The target is a CobB/CobQ-like glutamine amidotransferase domain-containing protein from an Actinomycetes bacterium.

Target sequence: MIRLLELYPEHLNLNGDRGNLVVLQRRLEWAAIEVQVSSYRPGESLGSEAPDFVLLGHGSPAAWRQIYADLARIAPTLQSWIDGSTQMLAVSSGFAALHGLIRGLPTEVNKVPRISKFEVAEFENGQVVGYKNTDLDLPTLERFGNLIGTVLHGPILAKNTQFTSDLIGLMMNGQTKNLDLSPAISRYAEDACKLAIELSSE

Starting nanobody (VHH), numbered sequentially along the chain: EVQLVESGGGVVQPGGSLRLSCVASRIKSGFFVMAWYRQTPGNQRDWLATIDDPSSTYYADSVKGRFTVSRDNAKNTVYLQMNSLRPEDTALYYCRDVESFYWGQGTLVTVSS

Computed backbone of the complex, before any changes:
């Protein structure tokens, strides 16, 4: 069973970042992998079990005003999880918020003129595409151990089937060699994801 | 633009106390969610404490019981009271505005005899 955790879904759904979680869930279920999805809200207790995946999405300045202190409080637990085997994706302001809270990230995040365009980023096993809409000088897409930080939206996991497959491989400790990740199955996952994005976004 | 100015740093003996201030200007919302960090040379900035609105406070384990964050909204100021200081607390201390992600310039605290 694979455990997916979304942080602050009621605050961090600007630009539909929860679509990343939906895509991941559908891809795993299509591969006949049992999935448990949980949500974390401000003030709650994190469970004792580390999840396999954590999503920290993008939110408005007002959202961050409400949740930042809580993120800072739970950050040592998040650090412990990603130091283990937990994979994490942090998007835009979520990526910015982790600077200074999670080890190994650059310490400064400065504002720059807003960039709003589709972009192709080189990453590990190929190219990753997404919509870059940011006024922060963050890396477009970068791995910091088990954490991936990005300013690419789309959602990125829907637009990049190989990137998503590689992430699933990491979540399963490379035990995907015998899983059916065929293009036909991946296409069904993409079609289901497009519908889920439409239902979960604006 | 938010402008942040830290002050109150200095040299203190082990076991001593200091109170840092972070004055913020040009805040749109009329209240602040502010965080304190510190940085030693060659290392990343480490989170220490956060105060939200209306005044809930949160602390890193390394400073719980020794540091206290507080605010004076009339002065647009957040404070960090540091007690029982240790040589390991020697660092450049920063405040950060959570909404804008801006940093102050930092104020130096040196704990040595």
């Amino acid at each position: 069973m694979i455990r997916l955790l979304e942080l602050y879904p009621e605050h961090l759904n600007l630009n539909g970042d929860r679509g990343n979680l939906v895509v991941l869930q559908r891809r795993l279920e299509w591969a006949a992998i049992e999935v448990q999805v949980s949500s974390y809200r401000p003030g709650e207790s994190l469970g004792s079990e580390a999840p396999d995946f954590v999503l920290l999405g993008h939110g408005s300045p007002a959202a961050w005003r409400q949740i930042y202190a809580d993120l800072a409080r739970i950050a040592p637990t998040l650090q412990s999880w990603i130091d283990g085997s937990t994979q994490m994706l942090a998007v835009s302001s979520g990526f910015a918020a982790l600077h200074g809270l999670i080890r190994g990230l650059p310490t400064e995040v400065n504002k720059v003129p807003r960039i709003s365009k589709f972009e192709v980023a080189e990453f590990e096993n190929g190219q990753v595409v997404g919509y870059k809409n940011t006024d922060l000088d963050l890396p477009t897409l970068e791995r910091f151990g088990n954490l991936i930080g990005t300013v690419l939206h789309g959602p990125i996991l829907a637009k990049n089937t190989q990137f998503t497959s590689d992430l699933i491989g990491l979540m399963m400790n490379g035990q995907t060699k015998n899983l059916d990740l065929s293009p036909a199955i991946s296409r069904y996952a993409e079609d289901a994801c497009k519908l889920a994005i439409e239902l979960s976004s604006e | 633009e938010v402008q942040l100015v830290e002050s109150g740093g200095g040299v203190v003996q082990p076991g001593g106390s200091l109170r840092l201030s972070c004055v913020a200007s040009r805040i749109k919302s009329g209240f602040f969610v502010m965080a304190w960090y510190r940085q030693t040379p060659g290392n990343q900035r480490d989170w220490l404490a956060t105060i939200d609105d209306p005044s809930s406070t949160y602390y890193a384990d390394s400073v719980k019981g020794r540091f206290t964050v507080s605010r004076d909204n009339a002065k647009n100021t957040v404070y960090l009271q540091m007690n029982s200081l240790r040589p390991e607390d020697t660092a450049l201390y920063y405040c950060r505005d959570v909404e804008s992600f801006y940093w102050g310039q930092g104020t130096l605290v040196t704990v040595s005899s």

All structures and outcomes described here were computed with a structural model, and remain unverified predictions.

## Trial 1: Positions 32, 50 and 55

Changing the nanobody's phenylalanine 32 to tyrosine, threonine 50 to isoleucine and serine 55 to glycine gave a better predicted binder. In CDR2, Ile50 packed against the target's helical Tyr68 and Ala69 as threonine had, but with a wholly nonpolar side chain. In CDR1, Tyr32 grazed the target's Arg65, where phenylalanine had made no steady contact. Position 55 had no stable partner before or after. No single substitution could be credited, and all three entered the working design.

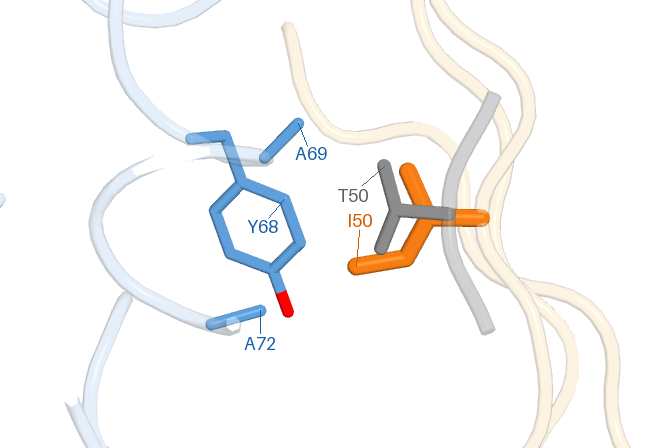
Threonine 50 to isoleucine beside the target's Tyr68, Ala69 and Ala72, with the old side chain in gray, the new one in orange and target residues in blue. Only one of the repeated predictions is pictured each time, with dashes for its possible hydrogen bonds; the text goes by what most predictions agree on, which may be fewer bonds.

## Trial 2: Positions 96, 99 and 100

Three CDR3 substitutions, arginine 96 to lysine, glutamate 99 to asparagine and serine 100 to asparagine, together ranked far worse. Arg96 had hydrogen-bonded to the target's Tyr68 and the backbone of its Ala96 and His99, whereas lysine only brushed His99. Neutral Asn99 lost glutamate's salt bridge to the target's Arg65, and position 100 stayed peripheral. The nanobody's Phe101 also lost packing. Any of these losses could have contributed, and the variant was dropped.

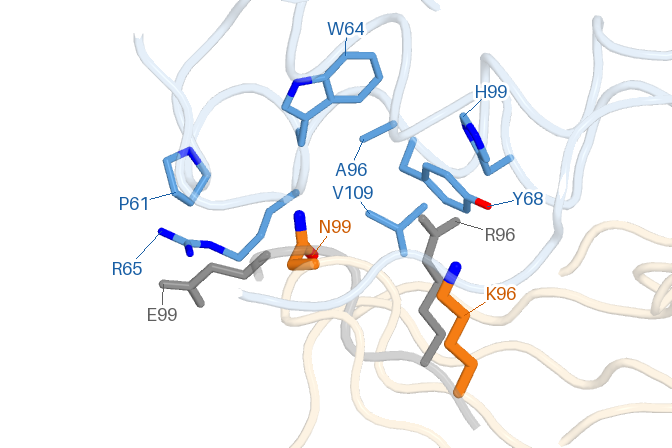
Arginine 96 to lysine and glutamate 99 to asparagine, with target residues including Pro61, Arg65, Tyr68 and His99.

## Trial 3: Positions 35, 50 and 58

Substituting alanine 35 to serine, isoleucine 50 to glutamate and tyrosine 58 to arginine produced a much poorer predicted binder, which the model could not place reliably. The original residues had lain against or near the target's Tyr68 and Ala69. Bringing charged groups to this largely nonpolar patch was a plausible cause, though their separate effects were unknown. The working design was unchanged.

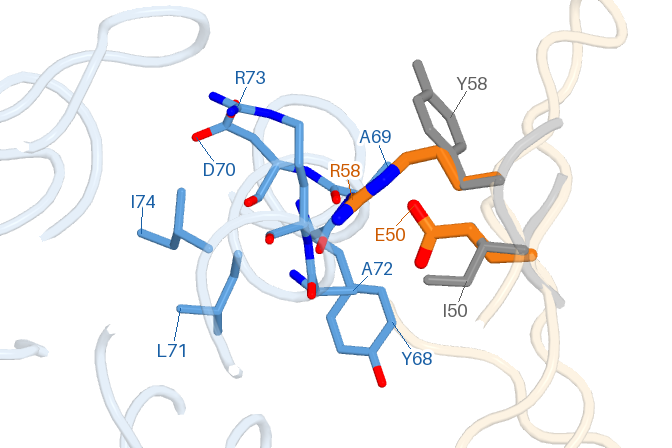
Isoleucine 50 to glutamate and tyrosine 58 to arginine, laid onto the earlier design's pose near the target's Tyr68, Ala69, Ala72 and Arg73.

## Trial 4: Position 58

Tyrosine 58 to alanine was expected to enhance affinity. The tyrosine, in CDR2, had rested on the target's Ala69, while alanine packed against Ala72 and Arg73. The nanobody's Ile50 now also reached Ala72, and its Tyr32 settled against the target's Arg65. Removing the bulky ring may have let the nanobody sit closer to the helix, outweighing some hydrogen bonds lost elsewhere. Ala58 was carried forward.

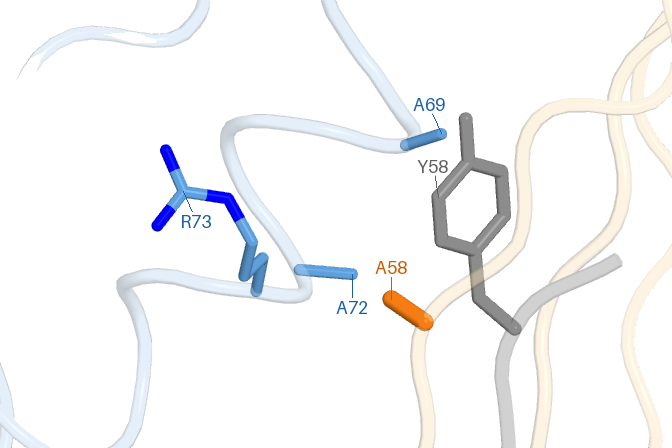
Tyrosine 58 to alanine beside the target's Ala69, Ala72 and Arg73.

## Trial 5: Position 96

With arginine 96 to serine, the design ranked far worse. The arginine had hydrogen-bonded to the backbone of His99 in a target loop, and without it no dependable binding pose emerged. Serine was probably too short to span that distance, and it also removed the positive charge. Arg96 stayed.

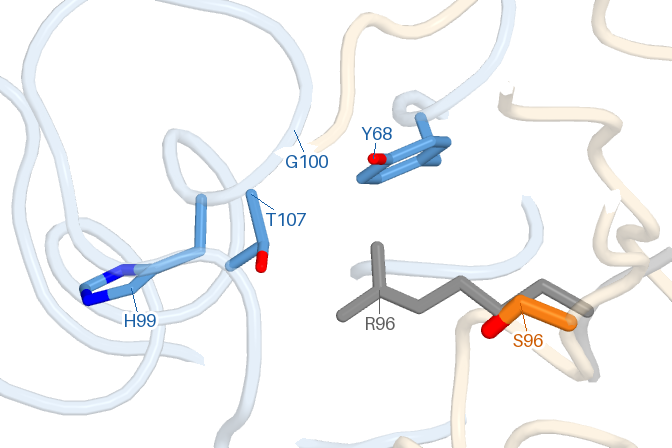
Arginine 96 to serine near the target's Tyr68, His99, Gly100 and Thr107.

## Trial 6: Position 32

Tyrosine 32 to asparagine was expected to reduce affinity greatly. Tyrosine had packed against the target's Arg65, but asparagine made no lasting contact. An aromatic ring offers arginine a broad surface and can attract its positive charge, which a small amide would struggle to replace. The substitution was discarded.

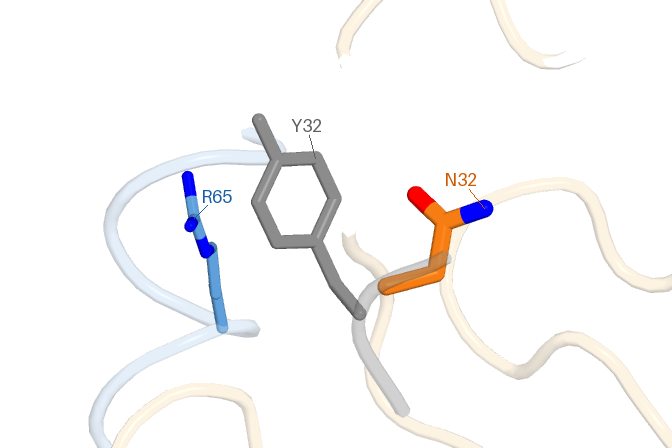
Tyrosine 32 to asparagine near the target's Arg65.

## Trial 7: Position 50

Reverting isoleucine 50 to threonine made a poorer predicted binder. Threonine still met the target's Tyr68 and Ala69 but no longer reached Ala72, and the salt bridge between the nanobody's framework Arg45 and the target's Glu108 disappeared. This isolated change suggested that the larger, more hydrophobic isoleucine covered the helix better, and it was retained.

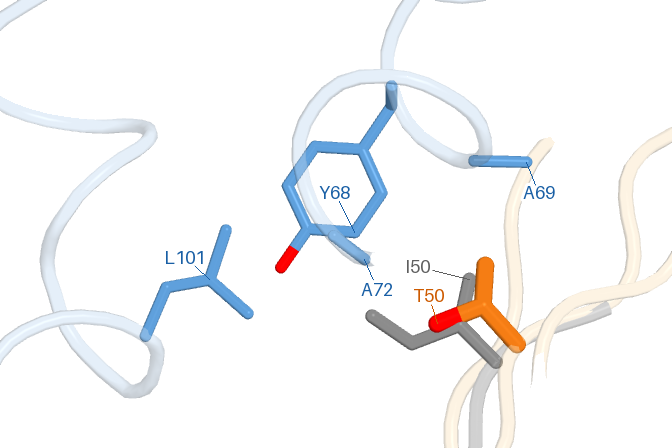
Isoleucine 50 to threonine among the target's Tyr68, Ala69, Ala72 and Leu101.

## Trial 8: Positions 32, 99 and 101

The combination of tyrosine 32 to arginine, glutamate 99 to tyrosine and phenylalanine 101 to proline ranked far worse. No trustworthy pose was found, so only the old contacts offered clues. Tyr32 and Glu99 had both engaged the target's Arg65, while Phe101, in CDR3, had covered the target's nonpolar Ala96, Val109 and Leu136. Both patches were disturbed at once, and proline may also have constrained the loop. None of the three was kept.

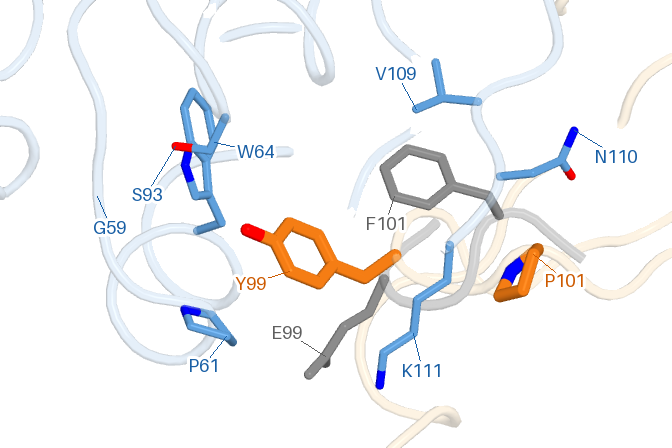
Glutamate 99 to tyrosine and phenylalanine 101 to proline, with target residues including Pro61, Trp64, Val109 and Lys111.

## Trial 9: Positions 32, 52 and 101

Changing tyrosine 32 to phenylalanine, aspartate 52 to phenylalanine and phenylalanine 101 to glycine yielded a much poorer predicted binder. Its position on the target was again uncertain. Position 32 stayed aromatic, but glycine left no side chain to fill the hydrophobic site that Phe101 had occupied. A large ring also replaced Asp52, which had only skimmed the target's Arg65 and Ala69. Either lost packing or crowding could have been responsible, and the variant was set aside.

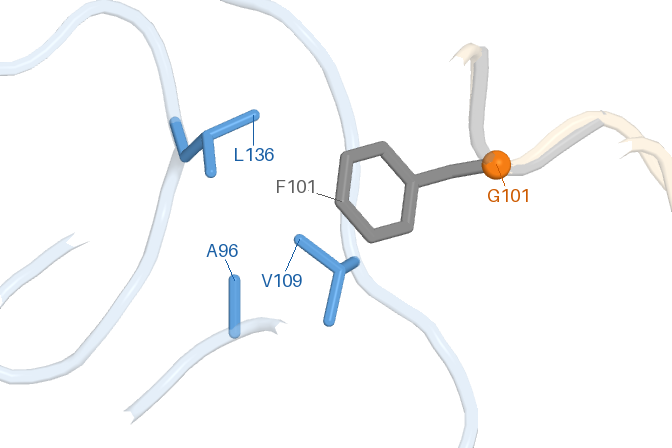
Phenylalanine 101 to glycine, laid onto the earlier design's pose beside the target's Ala96, Val109 and Leu136.

## Trial 10: Position 96

Arginine 96 to glutamate was expected to reduce affinity sharply. Glutamate still formed a hydrogen bond with the target's His99, but the arginine's bond to that residue's backbone was gone. Arginine can donate hydrogen bonds to backbone carbonyls, whereas a charged carboxylate only accepts them, so the site seemed to need more than just any polar contact. The working design kept arginine.

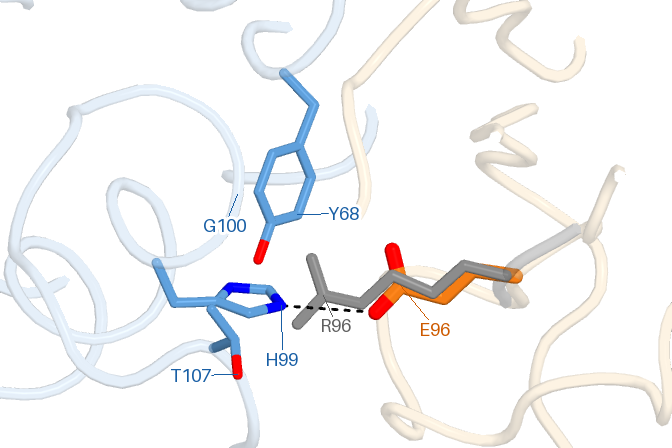
Arginine 96 to glutamate near the target's Tyr68, His99, Gly100 and Thr107.

## Trial 11: Position 56

Serine 56 to asparagine ranked better. Both side chains made only glancing contact with the target's Ala69, so the contacts did not explain the gain. An effect on the shape of CDR2 was possible but not demonstrated. Asn56 joined the working design.

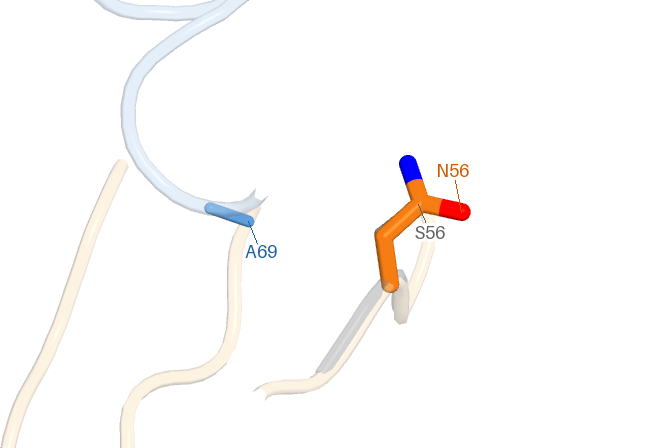
Serine 56 to asparagine near the target's Ala69.

## Trial 12: Position 32

On its own, tyrosine 32 to arginine gave a far poorer predicted binder. Where the ring had packed against the target's Arg65, two positive charges now sat close together. Repulsion probably added to the loss of aromatic packing, a loss shared with the earlier asparagine variant. Tyr32 remained.

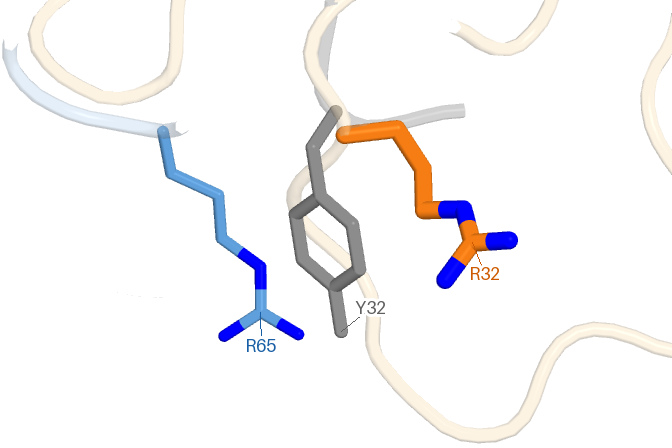
Tyrosine 32 to arginine beside the target's Arg65.

## Trial 13: Position 99

Shortening glutamate 99 to aspartate ranked far worse. The salt bridge to the target's Arg65 survived, leaving no obvious explanation in the contacts. With one methylene group fewer, aspartate may have made the bridge only with poorer geometry or some strain in CDR3. Preserving the charge was not enough, and glutamate was kept.

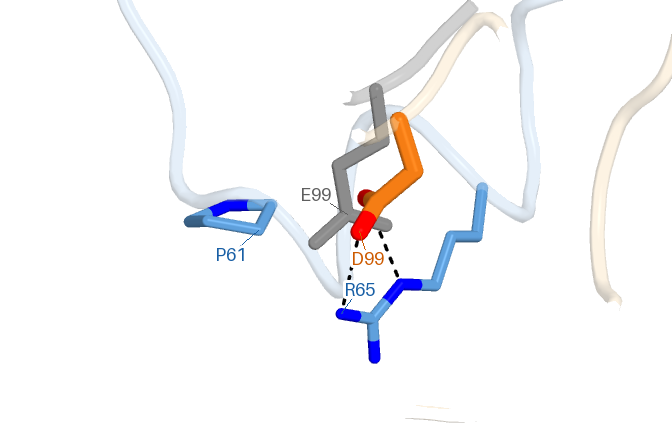
Glutamate 99 to aspartate near the target's Pro61 and Arg65.

## Trial 14: Position 98

Valine 98 to threonine was expected to cause a large reduction in affinity. Both CDR3 side chains packed against the target's Tyr68, so no lost contact accounted for this. Threonine has nearly the shape of valine but swaps a methyl group for a hydroxyl, which may have been costly to bury without a hydrogen-bond partner. Val98 stayed in place.

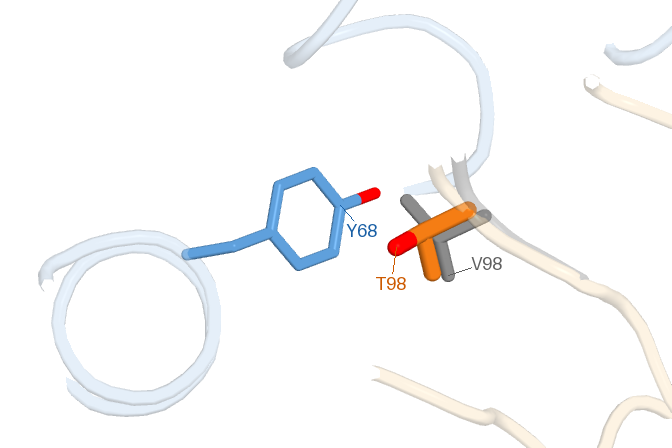
Valine 98 to threonine against the target's Tyr68.

## Trial 15: Position 53

Lengthening aspartate 53 to glutamate produced a better predicted binder. Neither residue made steady contact with the target from this CDR2 position. However, the neighboring Asp52 now packed on the target's Ala69, and the nanobody's Arg96 hydrogen-bonded to the backbone of the target's Thr107. The benefit was perhaps indirect, although the Asp52 contact had also appeared in poorer variants. Glu53 was adopted.

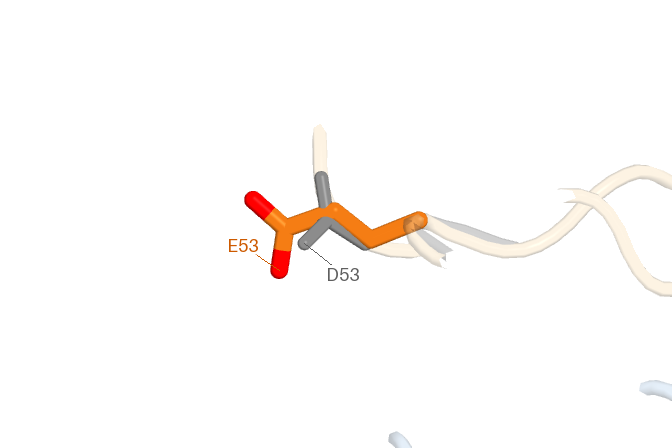
Aspartate 53 to glutamate, with no target residue close enough to be drawn.

## Trial 16: Positions 50, 53 and 98

Together, isoleucine 50 to threonine, glutamate 53 to aspartate and valine 98 to isoleucine ranked far worse. Thr50 lost the target's Ala72, Asp53 remained out of contact, and Ile98 still packed on the target's Tyr68. The nanobody's Arg45 lost its salt bridge and its Arg96 lost the hydrogen bond to the target's Thr107. Because the first two substitutions each restored a residue that had fared worse, the effect of Ile98 could not be judged. All three were rejected.

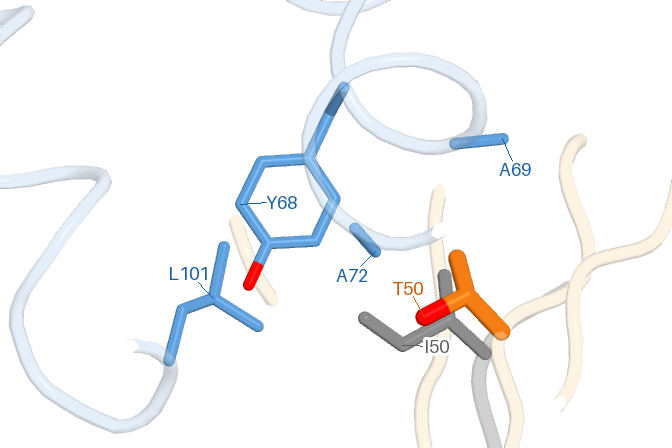
Isoleucine 50 to threonine beside the target's Tyr68, Ala69, Ala72 and Leu101.

## Trial 17: Positions 34, 50 and 100

Methionine 34 to valine, isoleucine 50 to threonine and serine 100 to asparagine left predicted affinity about the same. Thr50 packed only on the target's Ala69, position 34 in CDR1 had no steady partner, and Asn100 lightly touched the target's Lys111. Meanwhile, the nanobody's Asp52 and Glu53 gained hydrogen bonds to the target's backbone at Ala69 and Arg65, and its Val33 packed on that arginine. These may have offset the reduced packing at position 50 and the loss of Arg96's hydrogen bond. The working design was left as it was.

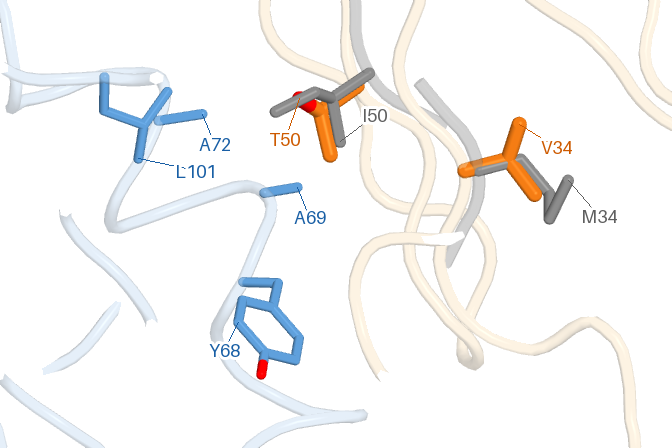
Isoleucine 50 to threonine and methionine 34 to valine, with the target's Tyr68, Ala69, Ala72 and Leu101.

## Trial 18: Position 96

Arginine 96 to glutamine ranked worse. The hydrogen bond to the backbone of the target's Thr107 vanished, and glutamine found no stable replacement. Although its amide can donate hydrogen bonds, it lacks arginine's reach and charge, which may explain the decline. Arg96 was retained.

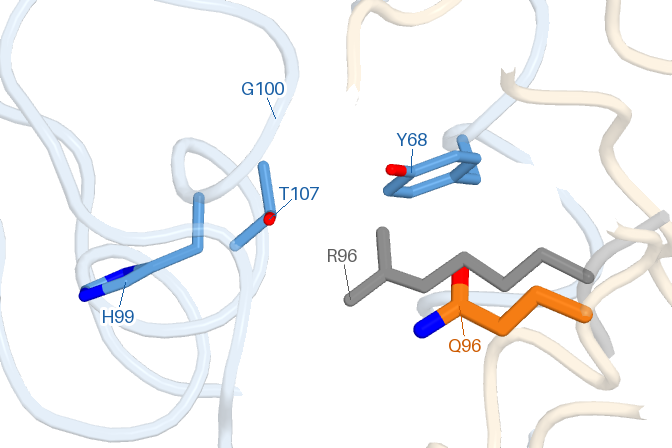
Arginine 96 to glutamine near the target's Tyr68, His99, Gly100 and Thr107.

## The final design and the target's preferences

The best design overall came from trial 15 and had this sequence: EVQLVESGGGVVQPGGSLRLSCVASRIKSGFYVMAWYRQTPGNQRDWLAIIDEPGNTAYADSVKGRFTVSRDNAKNTVYLQMNSLRPEDTALYYCRDVESFYWGQGTLVTVSS

It carried Tyr32, Ile50, Glu53, Gly55, Asn56 and Ala58 in place of the starting residues. It ranked far better than the start, and its interface was predicted with confidence.

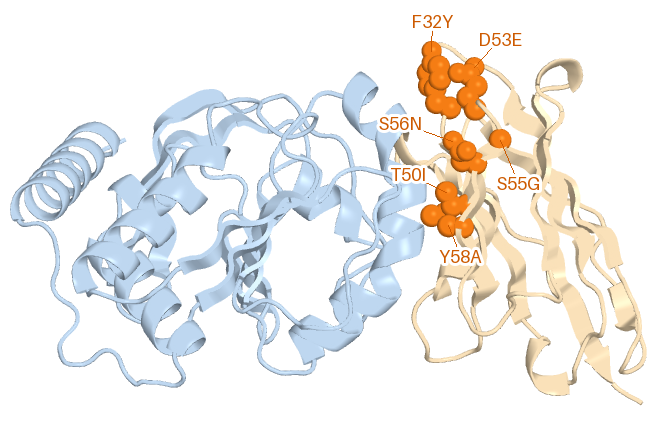
The whole final complex, with the target in pale blue, the nanobody in pale orange and the side chains that differ from the start as orange spheres.

Around the target's Arg65, the predictions favored an aromatic ring at nanobody position 32 and glutamate at 99. Against the helical face formed by the target's Tyr68, Ala69 and Ala72, they favored nonpolar side chains of suitable size: isoleucine at 50, valine at 98 and the small alanine at 58. Toward the target's loops, they favored arginine at 96, whose backbone partner varied between models but which outranked every replacement tried. Glu53 and Asn56 were also preferred, for less clear reasons.

The nanobody's Phe101 covered the target's Val109 and Leu136 and appeared worth preserving, although it was never changed alone. The framework was never substituted but also carried part of the interface: Tyr37 met the target's Gly100, Arg45 paired with its Glu108, and Trp47 packed on its Ala72 and Leu101.

The predictions argued against a positive charge or a small amide at position 32, a shorter acid at 99, loss of the arginine at 96, a bulky ring at 58, and a polar group at 98 or, less consistently, at 50.